Shaping a minibinder for a TlpA family protein disulfide reductase

The target, a TlpA family protein disulfide reductase from Verrucomicrobiota, has this sequence (possibly one domain of the protein): MKTIRFLVPLLLLSPLGADDFDAFREGSAEQRGRLARIEGKAAPDFKIADWIGSEPKTLADLKGKIVVLDFWATWCGPCIASIPKNNELAAKYAEEVVFIGVCHPRGAEKMEATVKNKGIKYPVAIDSAGKAGDAYKVNGYPDYYIIDRDGKLVVADCANSKVGDVLKALVGKQ

The starting design is an 80-residue minibinder: QDDLAIFFEAIDFAYAKFLEFAKKRGLTEKEFYQLYHKQMEKFFDELDEKEEKEKKYEYSDEEYKSFLEDFVERFLKSKQ

Here is the predicted structure of the unmutated complex.
């Protein structure tokens, strides 16, 4: 009896997923272990530059909005292929959600031309020193990170196909 | 704008080749994204080394396309 009490409370605390988004997260067990250190906490700051499509925004500026960080690069074919879906979601949830494309510094000299050529309709900015990618532990592109209205990172490395499902759930909550 | 067309031709080539490789190997979508990212970082590392060695820091989009196509072909050959 005593051994069960010691184990049960600890195990129950670990899987509390306040948002039930576990099925929408991606990554190896090792990567999920690294992401667990930042997930469910205040989102890491990002210092990104050369904004297109918006004035510069900080996390403090974005309080009250759901934020989707899309880590992308101009040379990332899969990222480019995702732009139409990102545009659709950004438009659908424009009242509640802010998309920000966080562009990899390598190839970023083509960012403005890519926005025009590929029709990106949400703000993008350059991660000039790669510090945002490092803080969010980005290990592949595209990577999606979802921040709630209180600035909490609720889904780190959201499955690309599941971003819409997470947004629907968050927008339906008050 | 014309230079951007050549750039995306190169990107489309690399994307198609890595995707074909990934499908033949039964990679998941996430494994493919990680493979693609890793290989493109290696390509840029090679390019950075080339730029430093040659002291040339501007390549045309045609040159980038040629370098990227060669890199992709070398990767695929190494996996036969």
């Amino acid at each position: 009896m005593k051994t069960i009490r010691f184990l049960v409370p600890l195990l129950l605390l670990s899987p509390l997923g306040a948002d039930d988004f576990d099925a929408f997260r991606e990554g190896s067990a090792e990567q999920r272990g690294r992401l667990a250190r930042i997930e469910g906490k205040a989102a890491p700051d990002f210092k990104i530059a050369d904004w297109i499509g918006s004035e510069p925004k900080t996390l403090a500026d974005l309080k009250g909005k759901i934020v989707v960080l899309d880590f992308w690069a101009t040379w990332c074919g899969p990222c480019i292929a995702s732009i139409p879906k990102n545009n659709e979601l950004a438009a659908k949830y424009a009242e509640e959600v802010v998309f920000i494309g966080v562009c990899h510094p390598r190839g970023a000299e083509k960012m403005e031309a890519t926005v025009k050529n590929k029709g990106i309709k949400y703000p993008v900015a350059i991660d000039s020193a790669g510090k945002a990618g490092d803080a969010y532990k980005v290990n592949g592109y595209p990577d999606y990170y979802i921040i709630d209205r209180d600035g909490k990172l609720v889904v780190a490395d959201c499955a690309n196909s599941k971003v819409g499902d997470v947004l629907k759930a968050l927008v339906g909550k008050q | 704008q014309d230079d951007l067309a050549i750039f995306f031709e190169a990107i489309d080539f690399a994307y198609a080749k890595f995707l074909e490789f990934a499908k033949k190997r039964g990679l998941t979508e996430k494994e493919f994204y990680q493979l693609y990212h890793k290989q493109m970082e290696k390509f840029f590392d090679e390019l950075d080394e080339k730029e430093e060695k040659e002291k040339k820091y501007e390549y045309s989009d045609e040159e980038y396309k040629s370098f990227l196509e060669d890199f992709v072909e070398r990767f695929l050959k190494s996996k036969q």

The site centres on the target's T74, W75, C76, G77 and P78. Around them lie a helical face running from K110 to K118, a loop carrying R106, and another carrying G140, Y141 and P142. The binder covers this surface with its first two helices, while D61 on the third pairs with target K110. All structures here are models, and computation, not measurement, decides whether a change helps binding, harms it or leaves it alone.

Every mutation is in the binder. Each round is built on, and compared with, the working design, meaning the best one so far.

Round 1. What do L4I, F7Y and Y33F do to binding? Prediction: they strengthen it. On helix 1, I4 keeps leucine's contacts with target A113 and N117 and adds K110. Y7 gives up contact with target W75, but its new hydroxyl allows a hydrogen bond to T74. On helix 2, F33 meets target P78, Y141 and P142 just as tyrosine does. The hydrogen bond plausibly helps, though no mutation is tested alone. All three enter the working design.

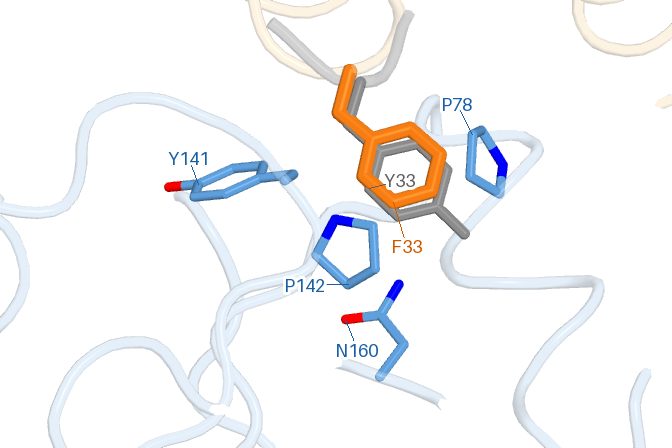
Y33F beside target P78, Y141, P142 and N160; in close-ups the old side chain is gray, the new one orange and the target's residues blue. The close-ups each come from a single predicted structure, whose polar contacts are dashed; only those that persist from model to model count as bonds in the text.

Round 2. Does the variant with Y7L, I11M and F44M represent an improvement in binding? Prediction: no, a large regression. L7 has no hydroxyl and loses target T74 altogether. M11 still touches target W75, and M44 still reaches W75 and R106, adding a backbone hydrogen bond to the latter. Binder Y36, however, slips off W75, and D61 loses its salt bridge. Replacing two rings with aliphatic chains may loosen the fit around the tryptophan.

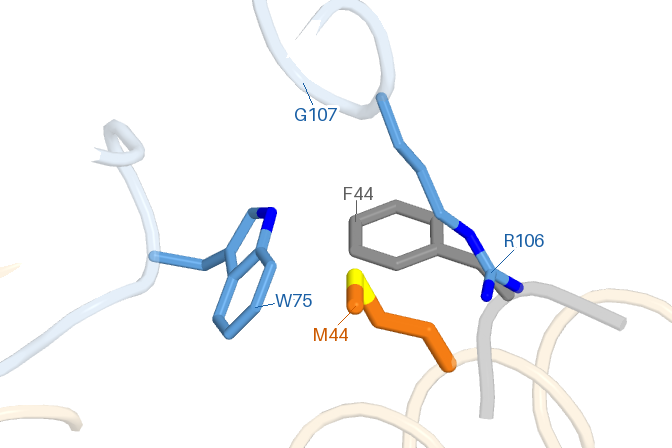
F44M with target W75, R106 and G107.

Round 3. Is the combination of I11K, E29M and H37Y an upgrade? Prediction: no, a severe downgrade. The variant cannot be placed reliably on the target, so its contacts are unknown. Lysine brings a charge where I11 rests on target W75, and tyrosine adds bulk where H37 meets target G140 and Y141. Either could outweigh any benefit of removing E29's negative charge from beside target E26.

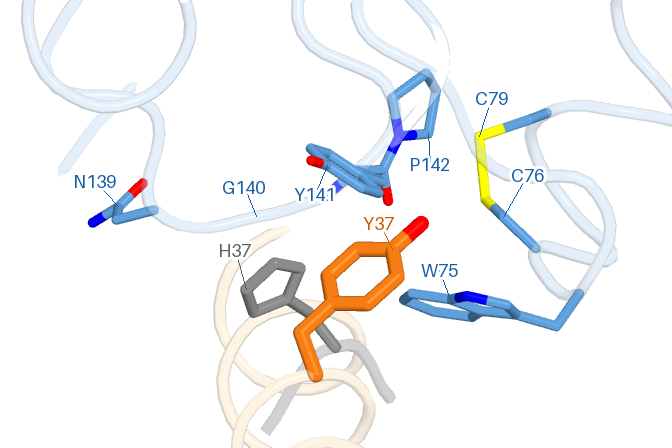
H37Y, overlaid on the working design's pose, near target W75, G140, Y141 and P142.

Round 4. Would you keep the variant with Y7K and D45E, or drop it? Prediction: drop it; binding suffers badly. K7 loses target T74 and is left against target K110, a like charge. E45 keeps aspartate's charge, but the longer side chain does not hold the salt bridge to target R106. Binder E41 also lets go of R106 and of target H104.

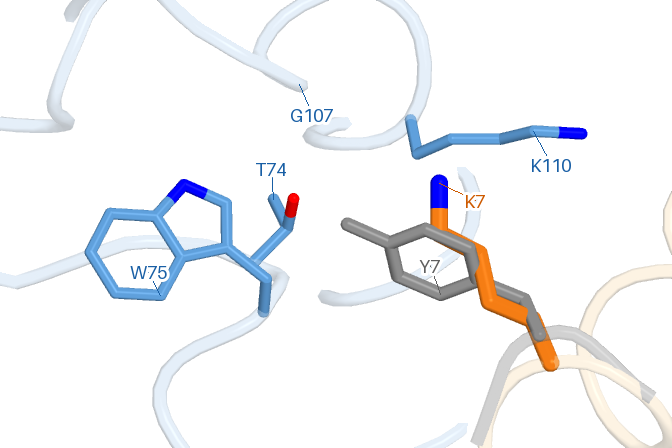
Y7K with target T74, W75, G107 and K110.

Round 5. In your opinion, do Y7W, I11K and Y36L push affinity up or down? Prediction: sharply down. No dependable binding arrangement emerges. In the working design, Y7 hydrogen-bonds to target T74, I11 touches W75, and Y36 lies along W75, C76 and P78 while bonding to the W75 backbone. Disturbing so much of the central loop's coverage at once probably removes the binder's footing.

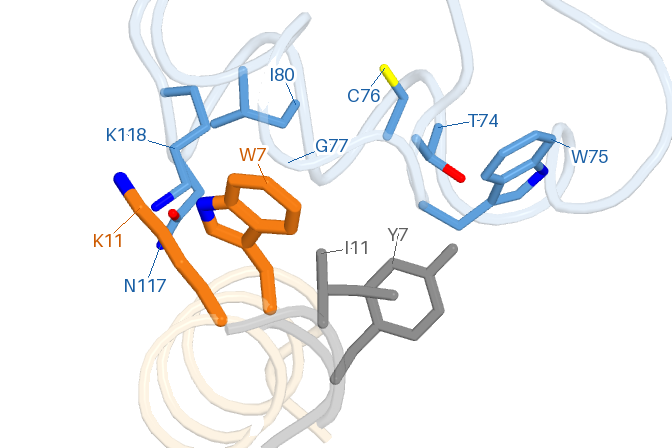
Y7W and I11K, overlaid on the working design's pose, near target T74, W75, C76 and G77.

Round 6. What happens to binding with E29Y, F33I and F44I? Prediction: it weakens. Y29 removes the like-charge pairing with target E26 but only grazes P78. I33 keeps target P78 and loses Y141 and P142, suggesting that a branched chain cannot span what the ring does. I44 retains target W75 and R106, although binder E41 loses its salt bridge to R106.

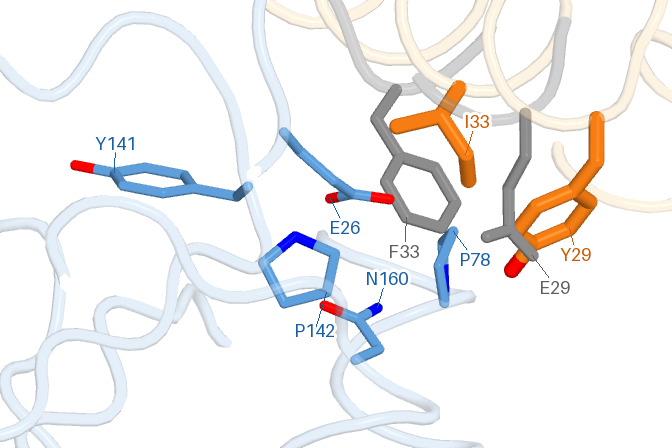
F33I and E29Y with target E26, P78, Y141 and P142.

Round 7. Do I11V and Q39A improve binding to the target? Prediction: yes, a large improvement. V11, one carbon smaller than isoleucine, still touches target W75. Position 39 on helix 2 makes no lasting target contact before or after. Binder E41 and D45 even lose their salt bridges to target R106, so the contacts do not explain the gain. Valine may seat better against the tryptophan, or alanine may steady the helix. Both mutations join the working design.

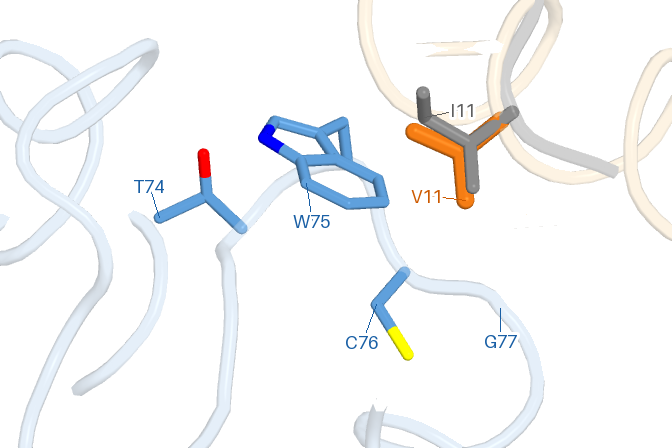
I11V with target T74, W75, C76 and G77.

Round 8. Is F8D with D48N an upgrade? Prediction: no, a downgrade. F8 covers target I80, T114, N117 and K118. D8 hydrogen-bonds to N117 and forms a salt bridge with K118, but abandons I80 and T114. Neutral N48 reduces the salt bridge with target R106 to a hydrogen bond. The new polar links apparently fail to repay the lost nonpolar cover and charge pairing.

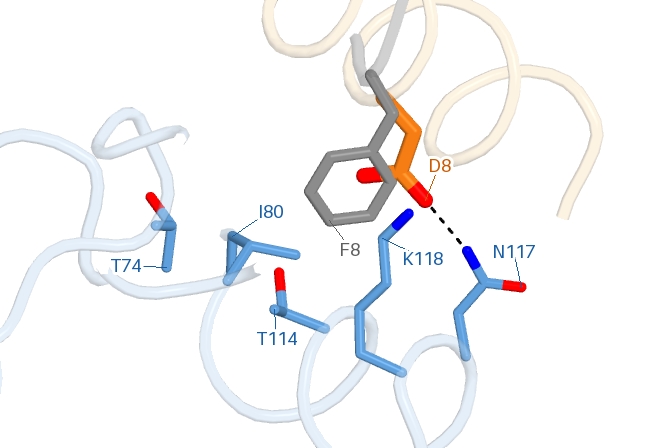
F8D with target I80, T114, N117 and K118.

Round 9. Would you keep or drop V11I, Y15T and F32L? Prediction: drop them; binding suffers. I11 touches target W75, as valine does. Y15 lies over target G77 and P78, whereas the short T15 only brushes G77, and L32 loses the hold that F32 has on P78. Aromatic rings sit well against proline, so uncovering it is a likely cost, though undoing I11V may also matter.

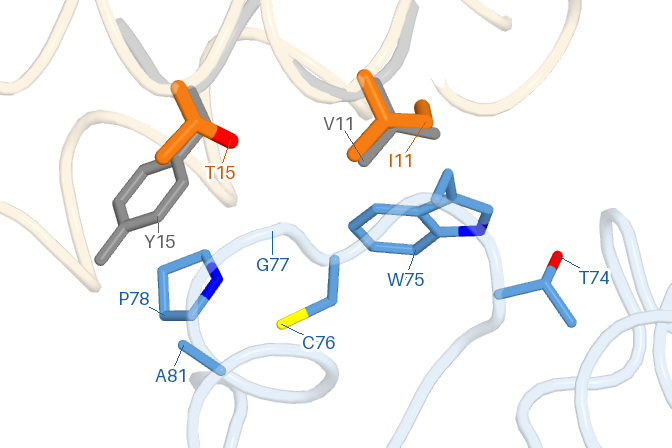
V11I and Y15T with target W75, G77, P78 and A81.

Round 10. Which way do you think F8L, F18V and H37N move affinity? Prediction: up. L8 gives up target I80 but stays against T114, N117 and K118. Position 18 has no persistent target contact with either side chain. N37 keeps histidine's contacts with target G140 and Y141, and its amide adds a hydrogen bond to the Y141 backbone. Binder D12 gains a salt bridge to target K118, while K30 loses one to target D143. The new bonds may account for the gain, and all three mutations are carried forward.

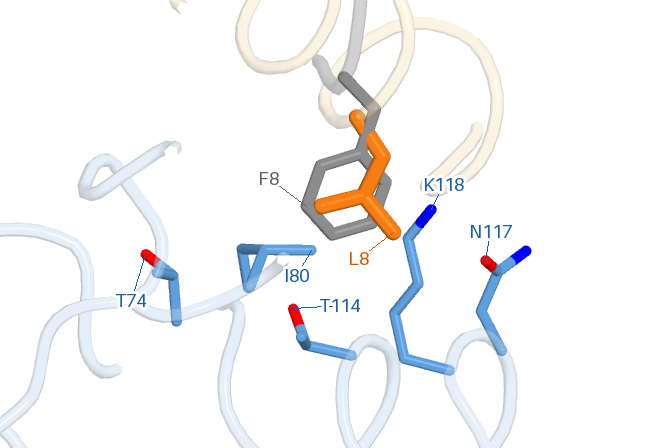
F8L with target I80, T114, N117 and K118.

Round 11. What do Y7M, Y15F and F33A do to binding? Prediction: they weaken it greatly. Y7 by now hydrogen-bonds to both target T74 and the W75 backbone; M7 does neither and touches only K110. F33 reaches target P78, P142 and N160, whereas A33 merely skims Y141. F15 preserves tyrosine's contacts with target G77, P78 and A81, so the other two are the likelier causes.

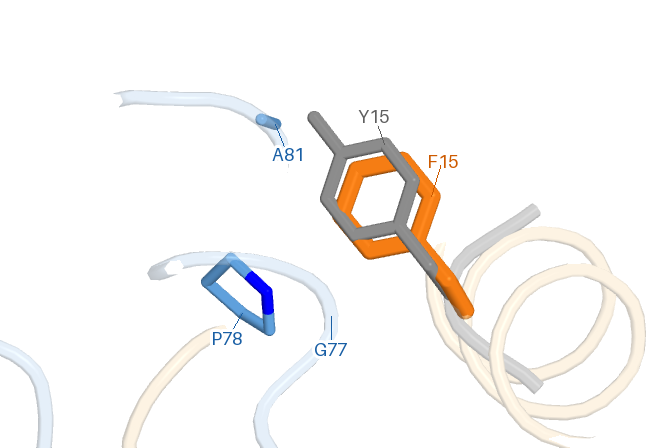
Y15F with target G77, P78 and A81.

Round 12. Does the variant with I4V, N37Q and D48V represent an improvement? Prediction: no, a regression. The shorter V4 no longer reaches target T114. Q37 still bonds to the target's Y141 backbone and adds a bond to that of N139, though it rests only against G140. V48 cannot pair with target R106. The lost salt bridge and thinner packing seem to outweigh the extra bond.

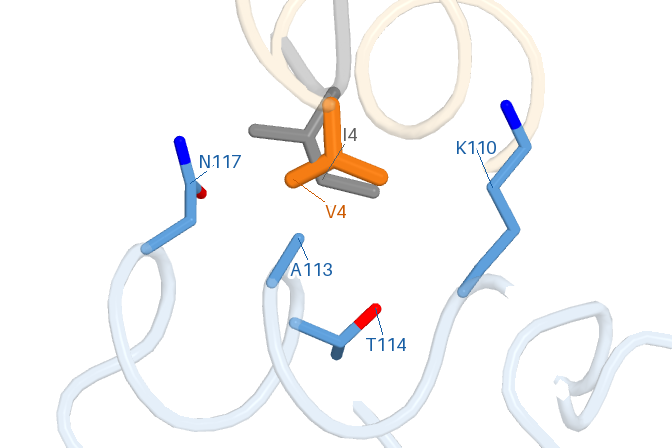
I4V with target K110, A113, T114 and N117.

Round 13. Is the set L8R, D12I and K30S an upgrade? Prediction: no, a steep downgrade, with no trustworthy model of the complex. Arginine puts a positive charge where L8 meets target K118, just as D12I removes that lysine's acidic partner, so repulsion is a reasonable suspicion. Serine may also be too short to reproduce K30's hydrogen bond to the backbone of target G27.

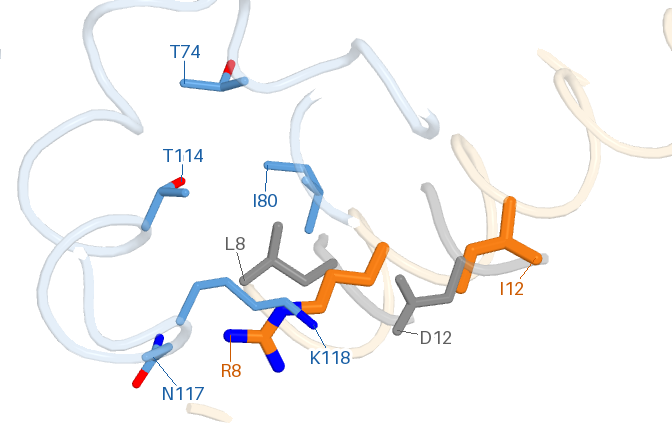
L8R and D12I with target I80, T114, N117 and K118.

Round 14. Would you keep the variant with M40D and E51I, or drop it? Prediction: either way; binding hardly shifts. D40 touches target W75 as methionine does, and position 51 has no regular target contact in either form. Binder Y36 loses its hydrogen bonds to the target backbone, while E29 gains bonds to target S161 and Y7 settles against W75. These shifts may cancel. The working design stays as it is.

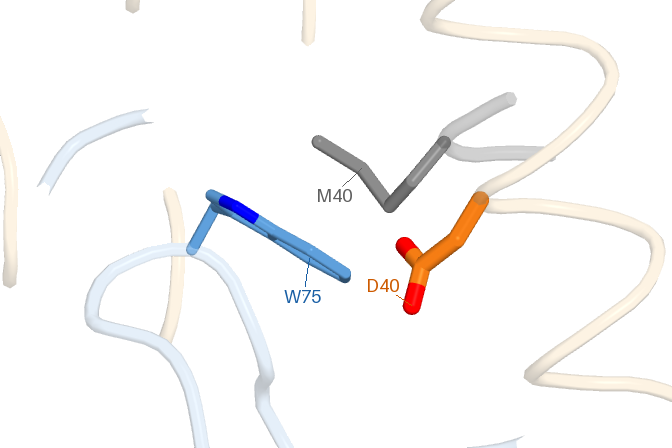
M40D with target W75.

Round 15. Would you say V11L, E29D and K30Q raise affinity or lower it? Prediction: they lower it considerably. L11 still meets target W75, but along helix 1, I4 loses target N117, Y7 its bond to W75, and D12 its salt bridge. The larger leucine may be nudging that helix out of place. D29 makes no stable contact, and Q30 trades the bond to target G27 for contact with E26.

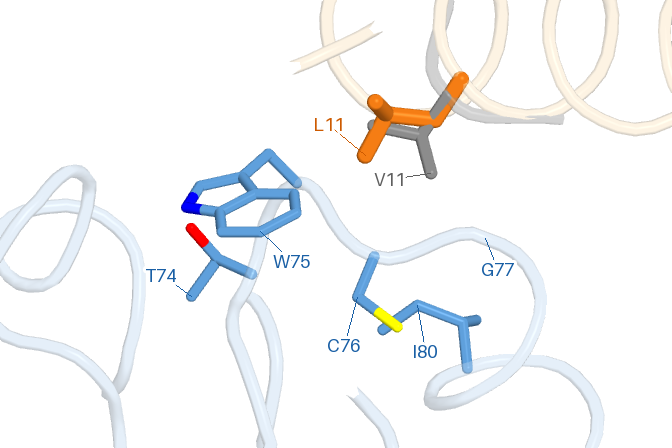
V11L with target T74, W75, G77 and I80.

Round 16. What is the effect of A5Y, V11N and D48Y on binding? Prediction: it weakens markedly. Y5 loses alanine's faint contact with target N117. N11 is close to valine in size but sets a polar amide against target W75, probably a poor match. Y48 replaces the salt bridge to target R106 with a glancing touch, and binder D12 loses its pairing with target K118.

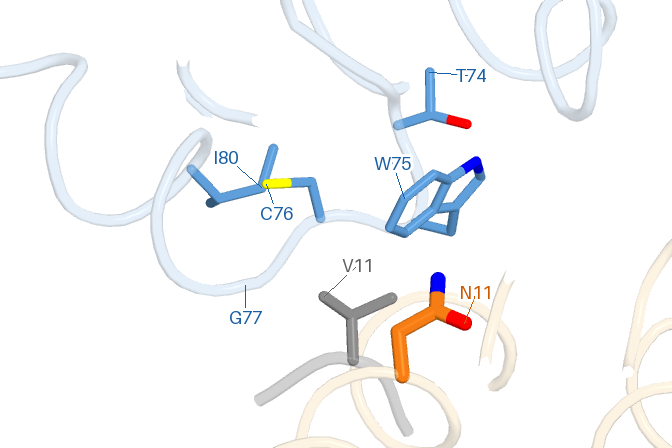
V11N with target T74, W75, G77 and I80.

Round 17. Do Y7V, V11L and F33W make for better binding? Prediction: no, a major regression, and the binder's position becomes uncertain. Valine cannot supply Y7's hydrogen bonds to target T74 and W75. Leucine again enlarges position 11, and tryptophan may crowd the place where F33 meets target P78, P142 and N160. Without a reliable structure, these remain conjectures.

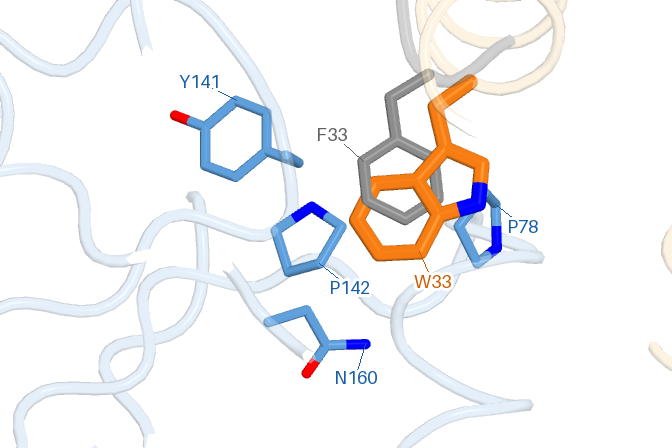
F33W with target P78, Y141, P142 and N160.

Round 18. Is Y7F with Y36M an upgrade? Prediction: no, a large downgrade. F7 still lies against target T74 and K110 and touches W75, but without the hydroxyl its hydrogen bonds vanish. M36 keeps only target P78, losing Y36's contacts from W75 to G77 and its bonds to their backbone. Both tyrosines stop gripping the central loop together, so their shares of the loss cannot be separated.

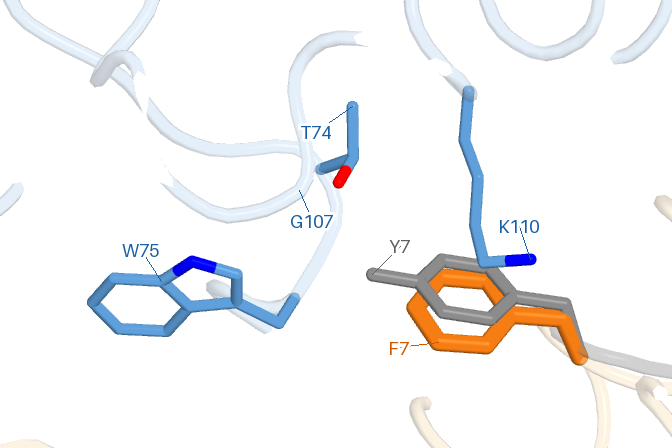
Y7F with target T74, W75, G107 and K110.

The best design overall comes from round 10 and carries L4I, F7Y, F8L, I11V, F18V, Y33F, H37N and Q39A. It is predicted to bind far better than the start, through a confidently modelled interface. Its sequence is: QDDIAIYLEAVDFAYAKVLEFAKKRGLTEKEFFQLYNKAMEKFFDELDEKEEKEKKYEYSDEEYKSFLEDFVERFLKSKQ

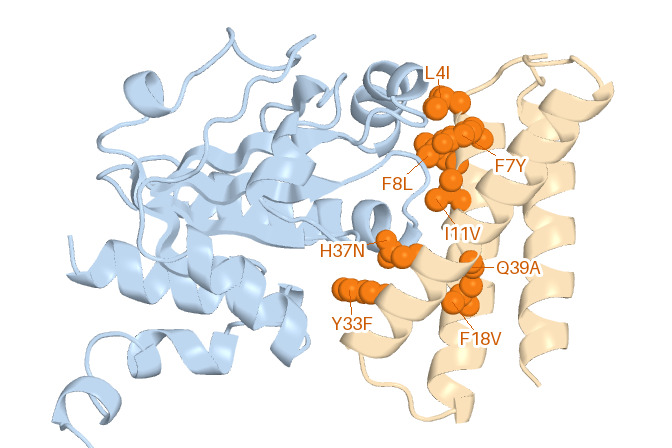
The whole final complex, with the target pale blue, the binder pale orange and side chains that differ from the start as orange spheres.

So what does this target want? Because mutations always come in groups, the answers are inferences. Above all, the predictions favor a close fit around the target loop from T74 to P78: tyrosines at binder positions 7 and 36 to cover it and hydrogen-bond to it, a small nonpolar valine at 11 against W75, and aromatic rings at 15, 32 and 33 around P78. Phenylalanine at 44 is the best-supported choice between target W75 and R106, whereas position 40 appears to tolerate even an acid.

Around that centre, the predictions favor isoleucine at 4 and leucine at 8 against the target helix, and asparagine at 37 for the backbone of target Y141. Acids at 12, 48 and 61 pair with target K118, R106 and K110, respectively, although the salt bridges from binder E41 and D45 seem dispensable.

The predictions argue against replacing Y7 or Y36, putting anything larger or more polar than valine at 11, stripping the rings from around target P78, neutralizing D48, and placing positive charges beside the target's lysines.